# Side-chain substitutions in a minibinder against a bacterial CBS domain-containing protein

Target sequence: MTTLPSAGSLSISTVTGDPVARVVADATVADVANAMIADNVGAIVIGDDDRPAALVSERDVVRVVATGKDPNTVPALDVASTKLVWCDSDATVDQVANQMMEHYIRHVLVEHDGIPAGIVSARDLLGVYCSDAVLDSD

Starting binder sequence: SEEEEERARRYERTARRLLYIIRRLIESDDPDEAFREAFELLEEQFEGSEEALDLIRAAHLDIAEREDEDDDVKFLRMLAVIREALRIMERQ

Co-folded model of the target and the binder:
Amino acid sequence: MTTLPSAGSLSISTVTGDPVARVVADATVADVANAMIADNVGAIVIGDDDRPAALVSERDVVRVVATGKDPNTVPALDVASTKLVWCDSDATVDQVANQMMEHYIRHVLVEHDGIPAGIVSARDLLGVYCSDAVLDSD
Amino acid sequence: SEEEEERARRYERTARRLLYIIRRLIESDDPDEAFREAFELLEEQFEGSEEALDLIRAAHLDIAEREDEDDDVKFLRMLAVIREALRIMERQ
Repeated sequence: MTTLPSAGSLSISTVTGDPVARVVADATVADVANAMIADNVGAIVIGDDDRPAALVSERDVVRVVATGKDPNTVPALDVASTKLVWCDSDATVDQVANQMMEHYIRHVLVEHDGIPAGIVSARDLLGVYCSDAVLDSD
Repeated sequence: SEEEEERARRYERTARRLLYIIRRLIESDDPDEAFREAFELLEEQFEGSEEALDLIRAAHLDIAEREDEDDDVKFLRMLAVIREALRIMERQ
């Protein structure tokens, strides 16, 4: 069967994503930005390790600055997304991509046995779909 | 059969070309131009199937209207469209 690459059937657990990095509930947008740089991640969760309450992305931080607000005074919760979408570590790349498209989101949280295991982004999935191994296969 | 093998090789070549083009365009510093160029190339690759072309053109308009959506998610949508277009051509 000839198809566009079969990378979509890979388990999401094989995708290199970001570790779950978090800030406290009363953190500011500036605190989030600093955590992103310190942990080298594109998304930060707010809340307990077992039960994240919200997620702040780089886009959210940029929006604060672009609208003229002071990141040092804006609570992270005021700009965070509370629409958290989860996948099991056994989900496929295709299933997670479909979740992103269906829910209009670019990050999905990965859980293993109910424990947060990581965060994958649309960019991570594109990297898998367009990997050198896929591009060089004949 | 030889005909089935030729069709499969053609689909594989097309898929590889499209993925290579998309990978280069994803790395572009001008996403709007990248999407436009990608869809122009898609239309060239599927010009032999009116049904696939209709799908490609509809997807182009849909993605162009998603001004607030993340570009990487838009690229995921484009890959999904490519997969569906290939399925359409396989039936034909």

Every structure and every effect on binding described here was predicted by computer, and none was measured.

## Contacts along helices 1 and 4

Tyr20→Leu + Leu79→Gln + Glu90→His on the binder sent predicted binding sharply down relative to the starting design. In helix 1, position 20 lost its marginal contact with target Leu135. In helix 4, Gln79 still lay against target Tyr129, while position 90 had no stable contact before or after. The binder also shifted, and its Arg23 left target Leu135. A polar amide may have suited the tyrosine ring less well than leucine, but the substitutions were not tested separately.

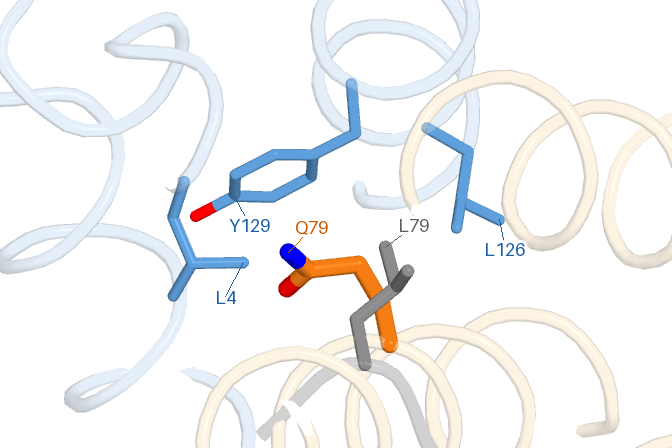
Leu79→Gln near target Leu4, Leu126 and Tyr129, with the old side chain gray, the new one orange and target residues blue. Each close-up shows one of several predicted models, with close polar atoms joined by dashes; the text follows the consensus of the predictions, so the two can differ.

Weaker binding to the target was computed for Ile26→Leu + Asp72→Asn + Ile82→Val. Leu26 and Val82 kept their predecessors' contacts with target Leu126 and Leu4, respectively. Asn72, in helix 4, stayed against target Ala122, Arg123 and Leu126, but the neutral amide could not form aspartate's salt bridge to Arg123. That loss plausibly contributed, as might the renewed separation of binder Arg23 from target Leu135.

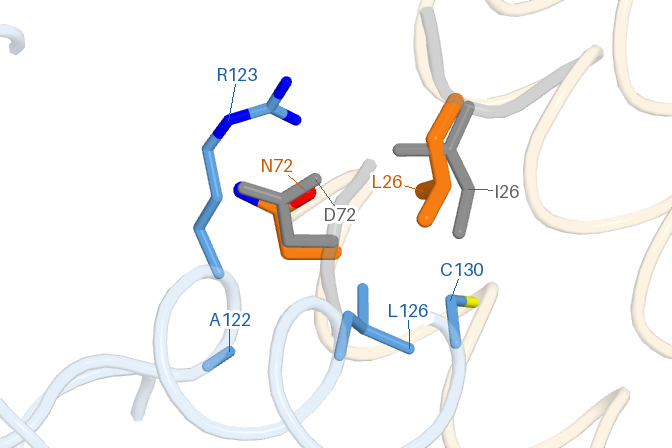
Asp72→Asn and Ile26→Leu beside target Ala122, Arg123, Leu126 and Cys130.

The predicted effect of Glu12→Asp + Val73→Leu + Leu76→Gln on binding was severely detrimental. The mutant could not be placed reliably on the target, leaving only the old contacts to interpret. Glu12 had been peripheral, and Val73 had rested on target Met101 and Arg106. Leu76 had sat among target Ala97, Met100, Met101, Ala122, Leu126 and Tyr129, so putting a polar group into this hydrophobic patch was the likeliest fault.

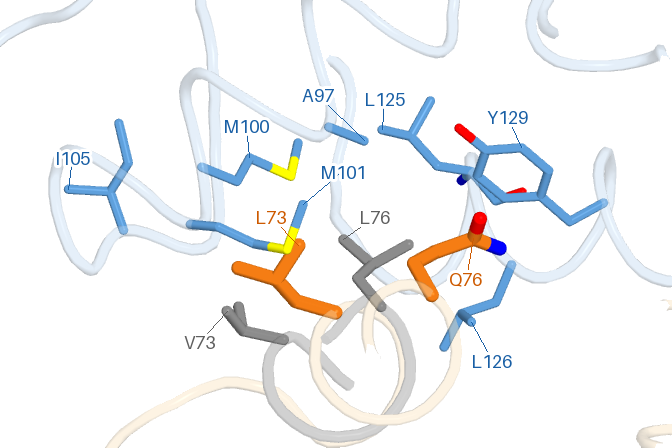
Leu76→Gln and Val73→Leu, overlaid on the earlier design's pose, with target residues including Met100, Met101, Leu126 and Tyr129.

## The target's C-terminal segment and the binder's loop

Tyr20→Arg raised predicted binding above that of the starting design. Where tyrosine had only grazed target Leu135, arginine packed against it and hydrogen-bonded to its backbone. A long, flexible side chain with a hydrogen-bond donor at its tip apparently suited this spot. Binder Ile26 also gained contact with target Arg123. This mutant became the best design so far, and Arg20 was carried forward.

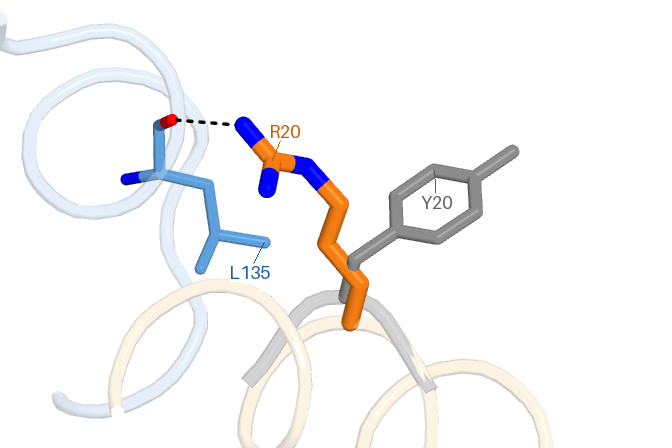
Tyr20→Arg beside target Leu135.

For Arg16→Gln + Arg23→Ser + Asp70→Trp, the computed binding was far weaker than for the best design so far. No dependable bound arrangement emerged. Arg16 had hydrogen-bonded to target Ser137. Arg23 had packed on target Cys130 and Leu135, hydrogen-bonded to the Cys130 backbone and paired with Asp132. Asp70, in the loop before helix 4, had formed salt bridges with target Arg59 and Arg106. With all these charges removed together, blame could not be apportioned.

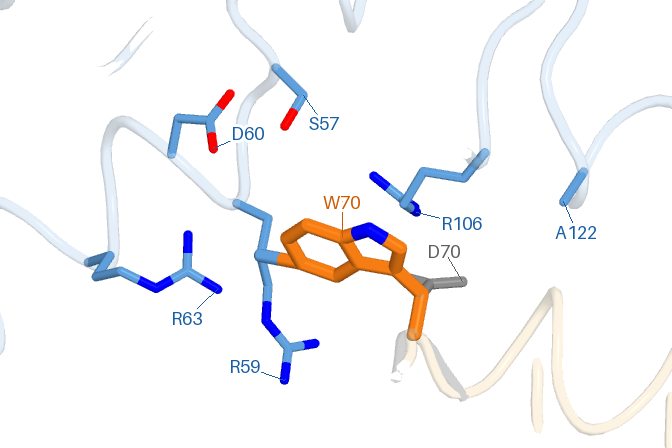
Asp70→Trp among target residues including Arg59, Arg63 and Arg106.

The modelled effect of Arg87→Tyr was essentially neutral, and it was not retained. Neither side chain made a lasting target contact from this helix 4 position. Elsewhere, binder Arg16 gained contact with target Leu135 and binder Ile26 lost contact with target Arg123, with little net consequence.

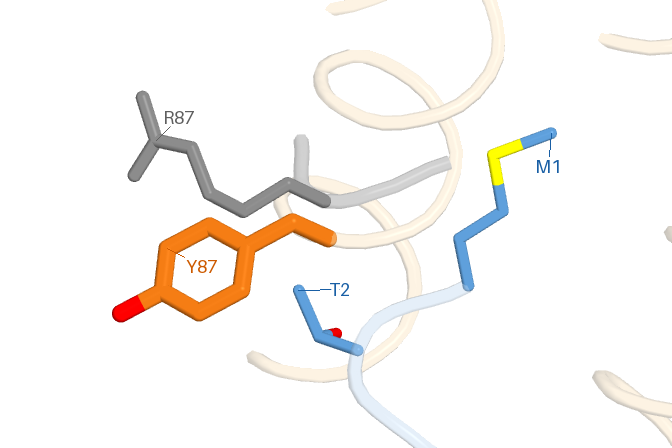
Arg87→Tyr with target Met1 and Thr2.

Asp70→Trp alone drove predicted binding far below that of the best design so far. Tryptophan packed against target Arg59 and Arg106, but the salt bridges were gone, as was the contact between binder Ile26 and target Arg123. Aromatic bulk was evidently a poor replacement for a small carboxylate at this positively charged site.

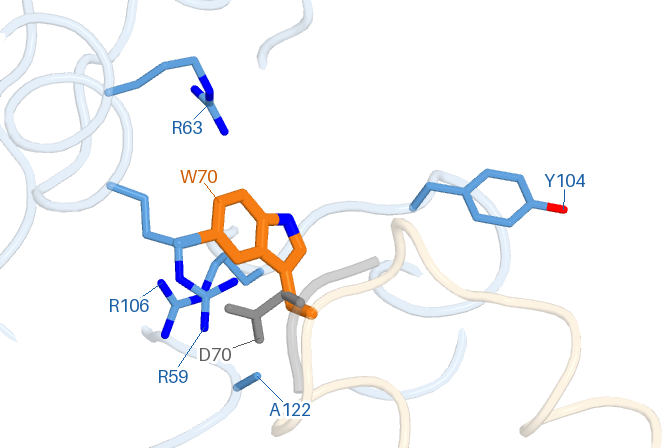
Asp70→Trp near target Arg59, Arg63, Tyr104, Arg106 and Ala122.

Binding was computed to weaken with Arg23→Asp. The short aspartate still touched target Cys130, but lost the backbone hydrogen bond, the packing on Leu135 and the salt bridge to Asp132. Both arginine's reach and its positive charge probably mattered, since aspartate carried the same charge as its former partner.

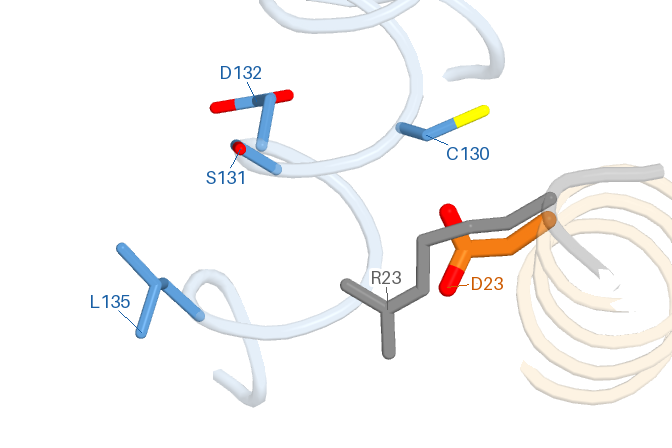
Arg23→Asp beside target Cys130, Ser131, Asp132 and Leu135.

## Around target Arg106 and Arg123

Ile26→Val + Asp70→Glu + Glu90→Lys had a strongly detrimental effect on predicted binding. The smaller Val26 scarcely reached target Arg123 and Leu126, and binder Asp72 also lost contact with Leu126. Glu70 kept the salt bridge to target Arg59 but not the one to Arg106, while position 90 remained out of contact. Side-chain length may thus have mattered at positions 26 and 70, even with chemical character conserved.

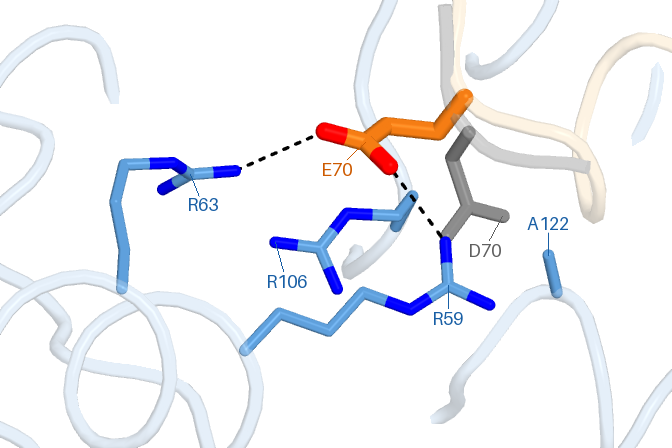
Asp70→Glu with target Arg59, Arg63, Arg106 and Ala122.

With Thr14→Ile + Leu19→Ile + Ile26→Arg, modelled binding fell steeply. Position 14 made no stable contact in either form. Ile19 kept target Leu135 but exchanged Leu4 and Pro5 for Cys130. Arg26 still packed on target Leu126, but brought a positive charge close to Arg123, making repulsion a plausible contributor. Binder Asp72 also lost a salt bridge to target Arg106, and binder Leu76 lost contact with target Met100.

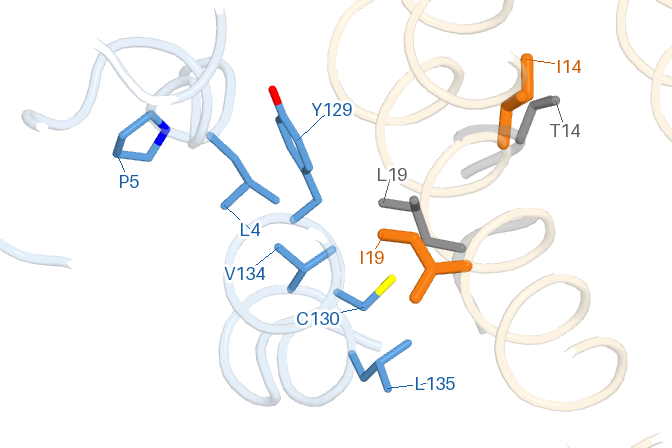
Leu19→Ile and Thr14→Ile with target residues including Leu4, Pro5, Cys130 and Leu135.

## Around target Tyr104 and Met101

Computed binding was about unaltered by Arg66→Leu, which was not adopted. Both side chains merely brushed target Tyr104 from the loop. Binder Leu76 gained contact with target Leu125, while binder Asp72 lost its salt bridge to target Arg106, suggesting that this particular bridge was dispensable.

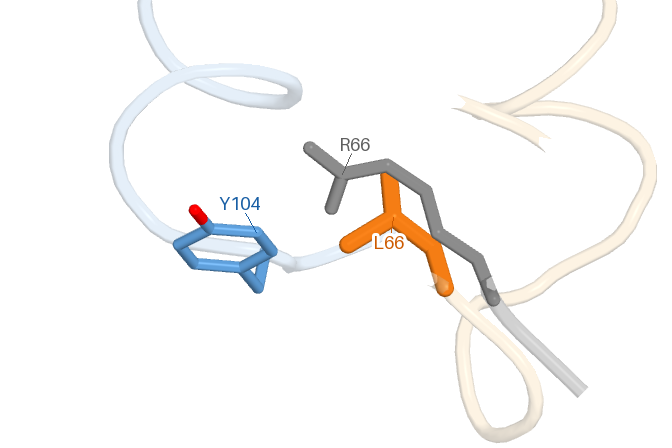
Arg66→Leu beside target Tyr104.

The predicted effect of Glu69→Ile was highly detrimental. Isoleucine packed on target Tyr104, which glutamate had hardly touched, but binder Arg77 lost its hydrogen bond to the backbone of target Met101. The branched hydrophobic residue may have disturbed the loop and neighboring helix, although the contacts did not fully explain so large a loss.

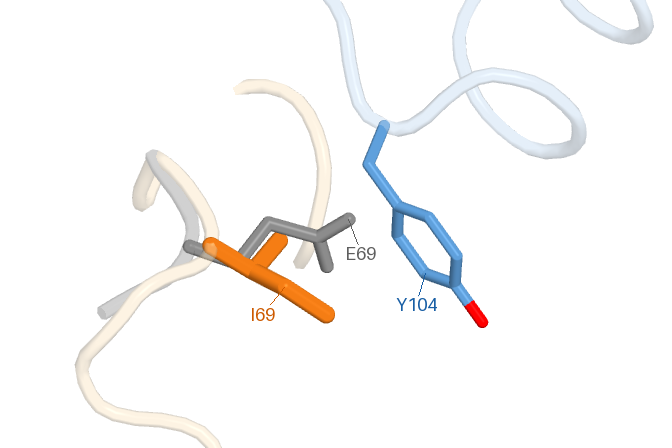
Glu69→Ile beside target Tyr104.

Leu19→Ile + Leu76→Val + Leu79→Ile brought predicted binding far down. No trustworthy placement was found for this mutant. Leu19 had packed on target Leu4, Pro5 and Leu135, Leu76 in the hydrophobic patch, and Leu79 on target Tyr129. The replacements were all hydrophobic but β-branched, a shape that packs differently and favors helices less than leucine. Hydrophobicity alone seemed insufficient.

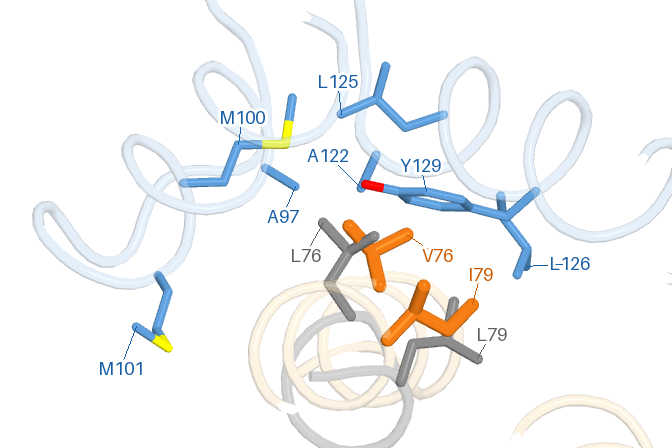
Leu76→Val and Leu79→Ile with target residues including Ala97, Met101, Leu126 and Tyr129.

## Helix 1 and the edges of the hydrophobic patch

Much weaker binding was computed for Arg16→Lys + Ile26→Ser + Arg77→Met. Lys16 kept the hydrogen bonds to target Ser137, adding packing on Leu135 and a salt bridge to Asp138. Ser26 hydrogen-bonded to target Arg123 but gave up isoleucine's packing there and on Leu126. Met77 touched target Met101 and Tyr104 but could not donate the hydrogen bond to the Met101 backbone. Binder Leu76 also traded target Ala97 for Leu125. The losses at positions 26 and 77 probably outweighed any gain at 16.

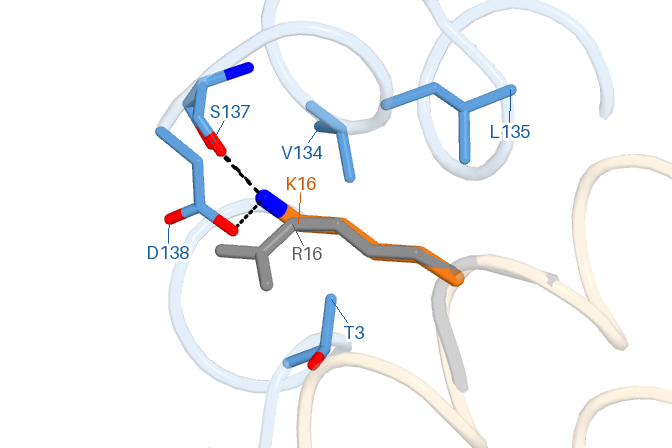
Arg16→Lys with target residues including Leu135, Ser137 and Asp138.

Ala15→Tyr + Arg16→Lys + Arg66→His had a favorable effect on predicted binding. Lys16 again engaged target Leu135, Ser137 and Asp138. His66 packed on target Tyr104, as binder Glu69 now did too. Tyr15 made no stable contact, whereas alanine had grazed target Leu4. The contacts pointed to Lys16 and His66, but neither was tested alone. This mutant became the best design so far, and all three substitutions were carried forward.

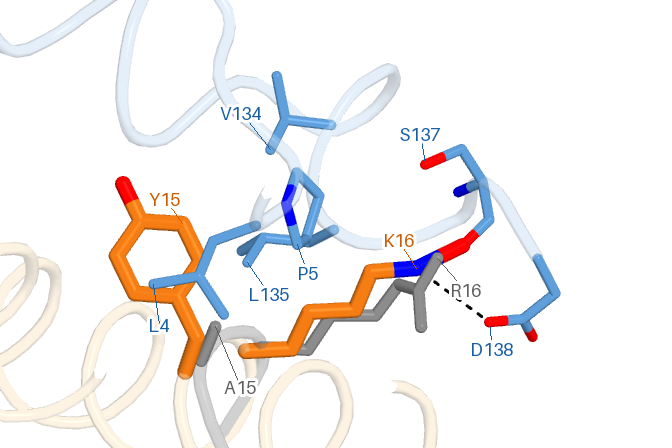
Arg16→Lys and Ala15→Tyr with target residues including Leu4, Leu135, Ser137 and Asp138.

Glu12→Gln + Val73→Ala + Arg83→Lys lowered predicted binding relative to that new design. Position 12 lost only glancing contacts, and Lys83 preserved the salt bridge to target Asp94. Ala73, however, no longer packed on target Met101 and Arg106, and binder Leu76 lost contact with target Ala97 and Met101. Valine may have both filled space and supported its neighbor's fit.

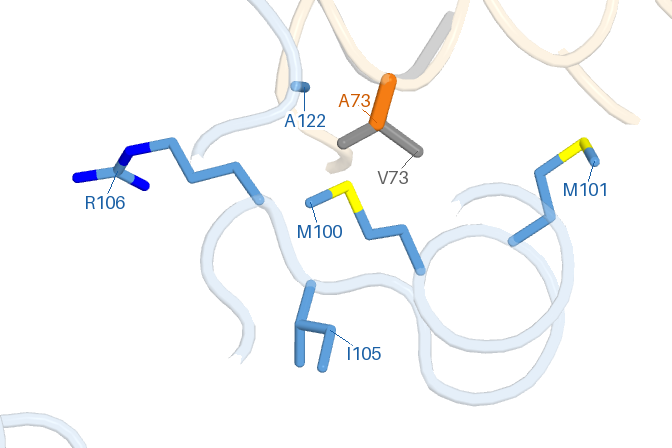
Val73→Ala among target Met100, Met101, Ile105, Arg106 and Ala122.

For Tyr15→His + Phe75→Tyr + Leu76→Arg, computed binding was far weaker. The bound arrangement was too uncertain to show new contacts. Tyr15 had had no stable partner, and Phe75 had packed on target Leu126. Burying a charge at position 76 was the most likely cause, although the hydroxyl added at 75 could also have contributed.

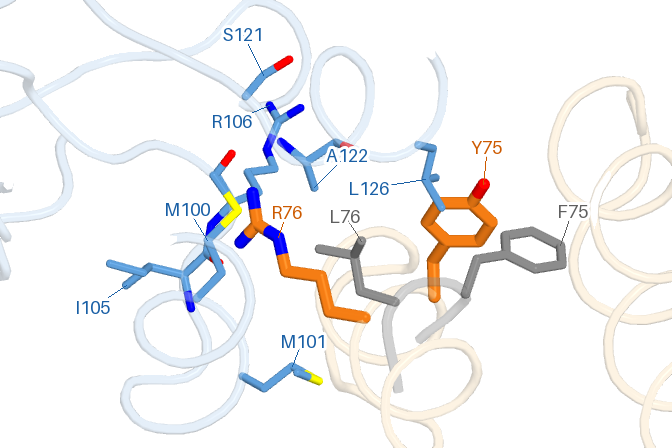
Leu76→Arg and Phe75→Tyr, overlaid on the earlier design's pose, with target residues including Met100, Met101, Ala122 and Leu126.

## The complete interface

The best design overall carried Ala15→Tyr + Arg16→Lys + Tyr20→Arg + Arg66→His. Its interface was modelled with confidence, and its predicted binding was far stronger than that of the starting design.

Final binder sequence: SEEEEERARRYERTYKRLLRIIRRLIESDDPDEAFREAFELLEEQFEGSEEALDLIRAAHLDIAEHEDEDDDVKFLRMLAVIREALRIMERQ

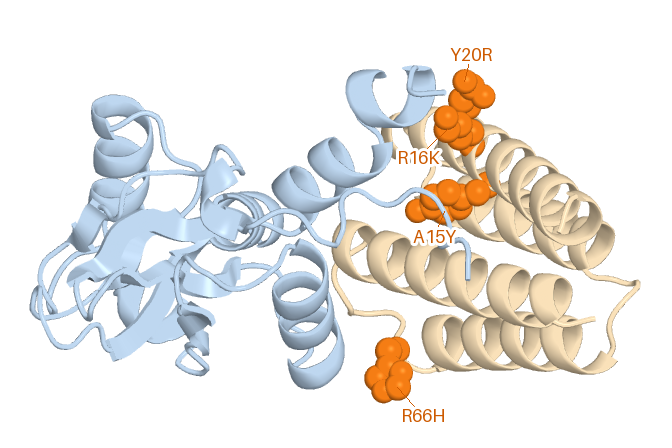
The whole final complex, with the target pale blue, the binder pale orange and side chains that differ from the start shown as orange spheres.

The predictions favored a closely fitted hydrophobic center, with binder Leu76 in the patch around target Met101, Leu126 and Tyr129, supported by Leu19, Ile26, Val73, Phe75 and Leu79. Every mutant that changed these residues fared worse, although each carried other substitutions too.

Around that center, the predictions favored complementary charges and hydrogen bonds. Long, basic side chains at binder positions 16, 20 and 23 suited the target's Cys130–Asp138 segment. Short, acidic ones suited the target's arginines, with Asp70 facing Arg59 and Arg106, and Asp72 facing Arg123. Binder Arg77 donated a hydrogen bond to the target's Met101 backbone, a basic residue at 83 paired with target Asp94, and binder His66 and Glu69 lay against target Tyr104.

The changes to avoid, by these predictions, were polar, charged or smaller residues in the hydrophobic center, β-branched replacements for its leucines, like charges near target Arg123 or Asp132, and hydrophobic replacements for binder Glu69 or Asp70.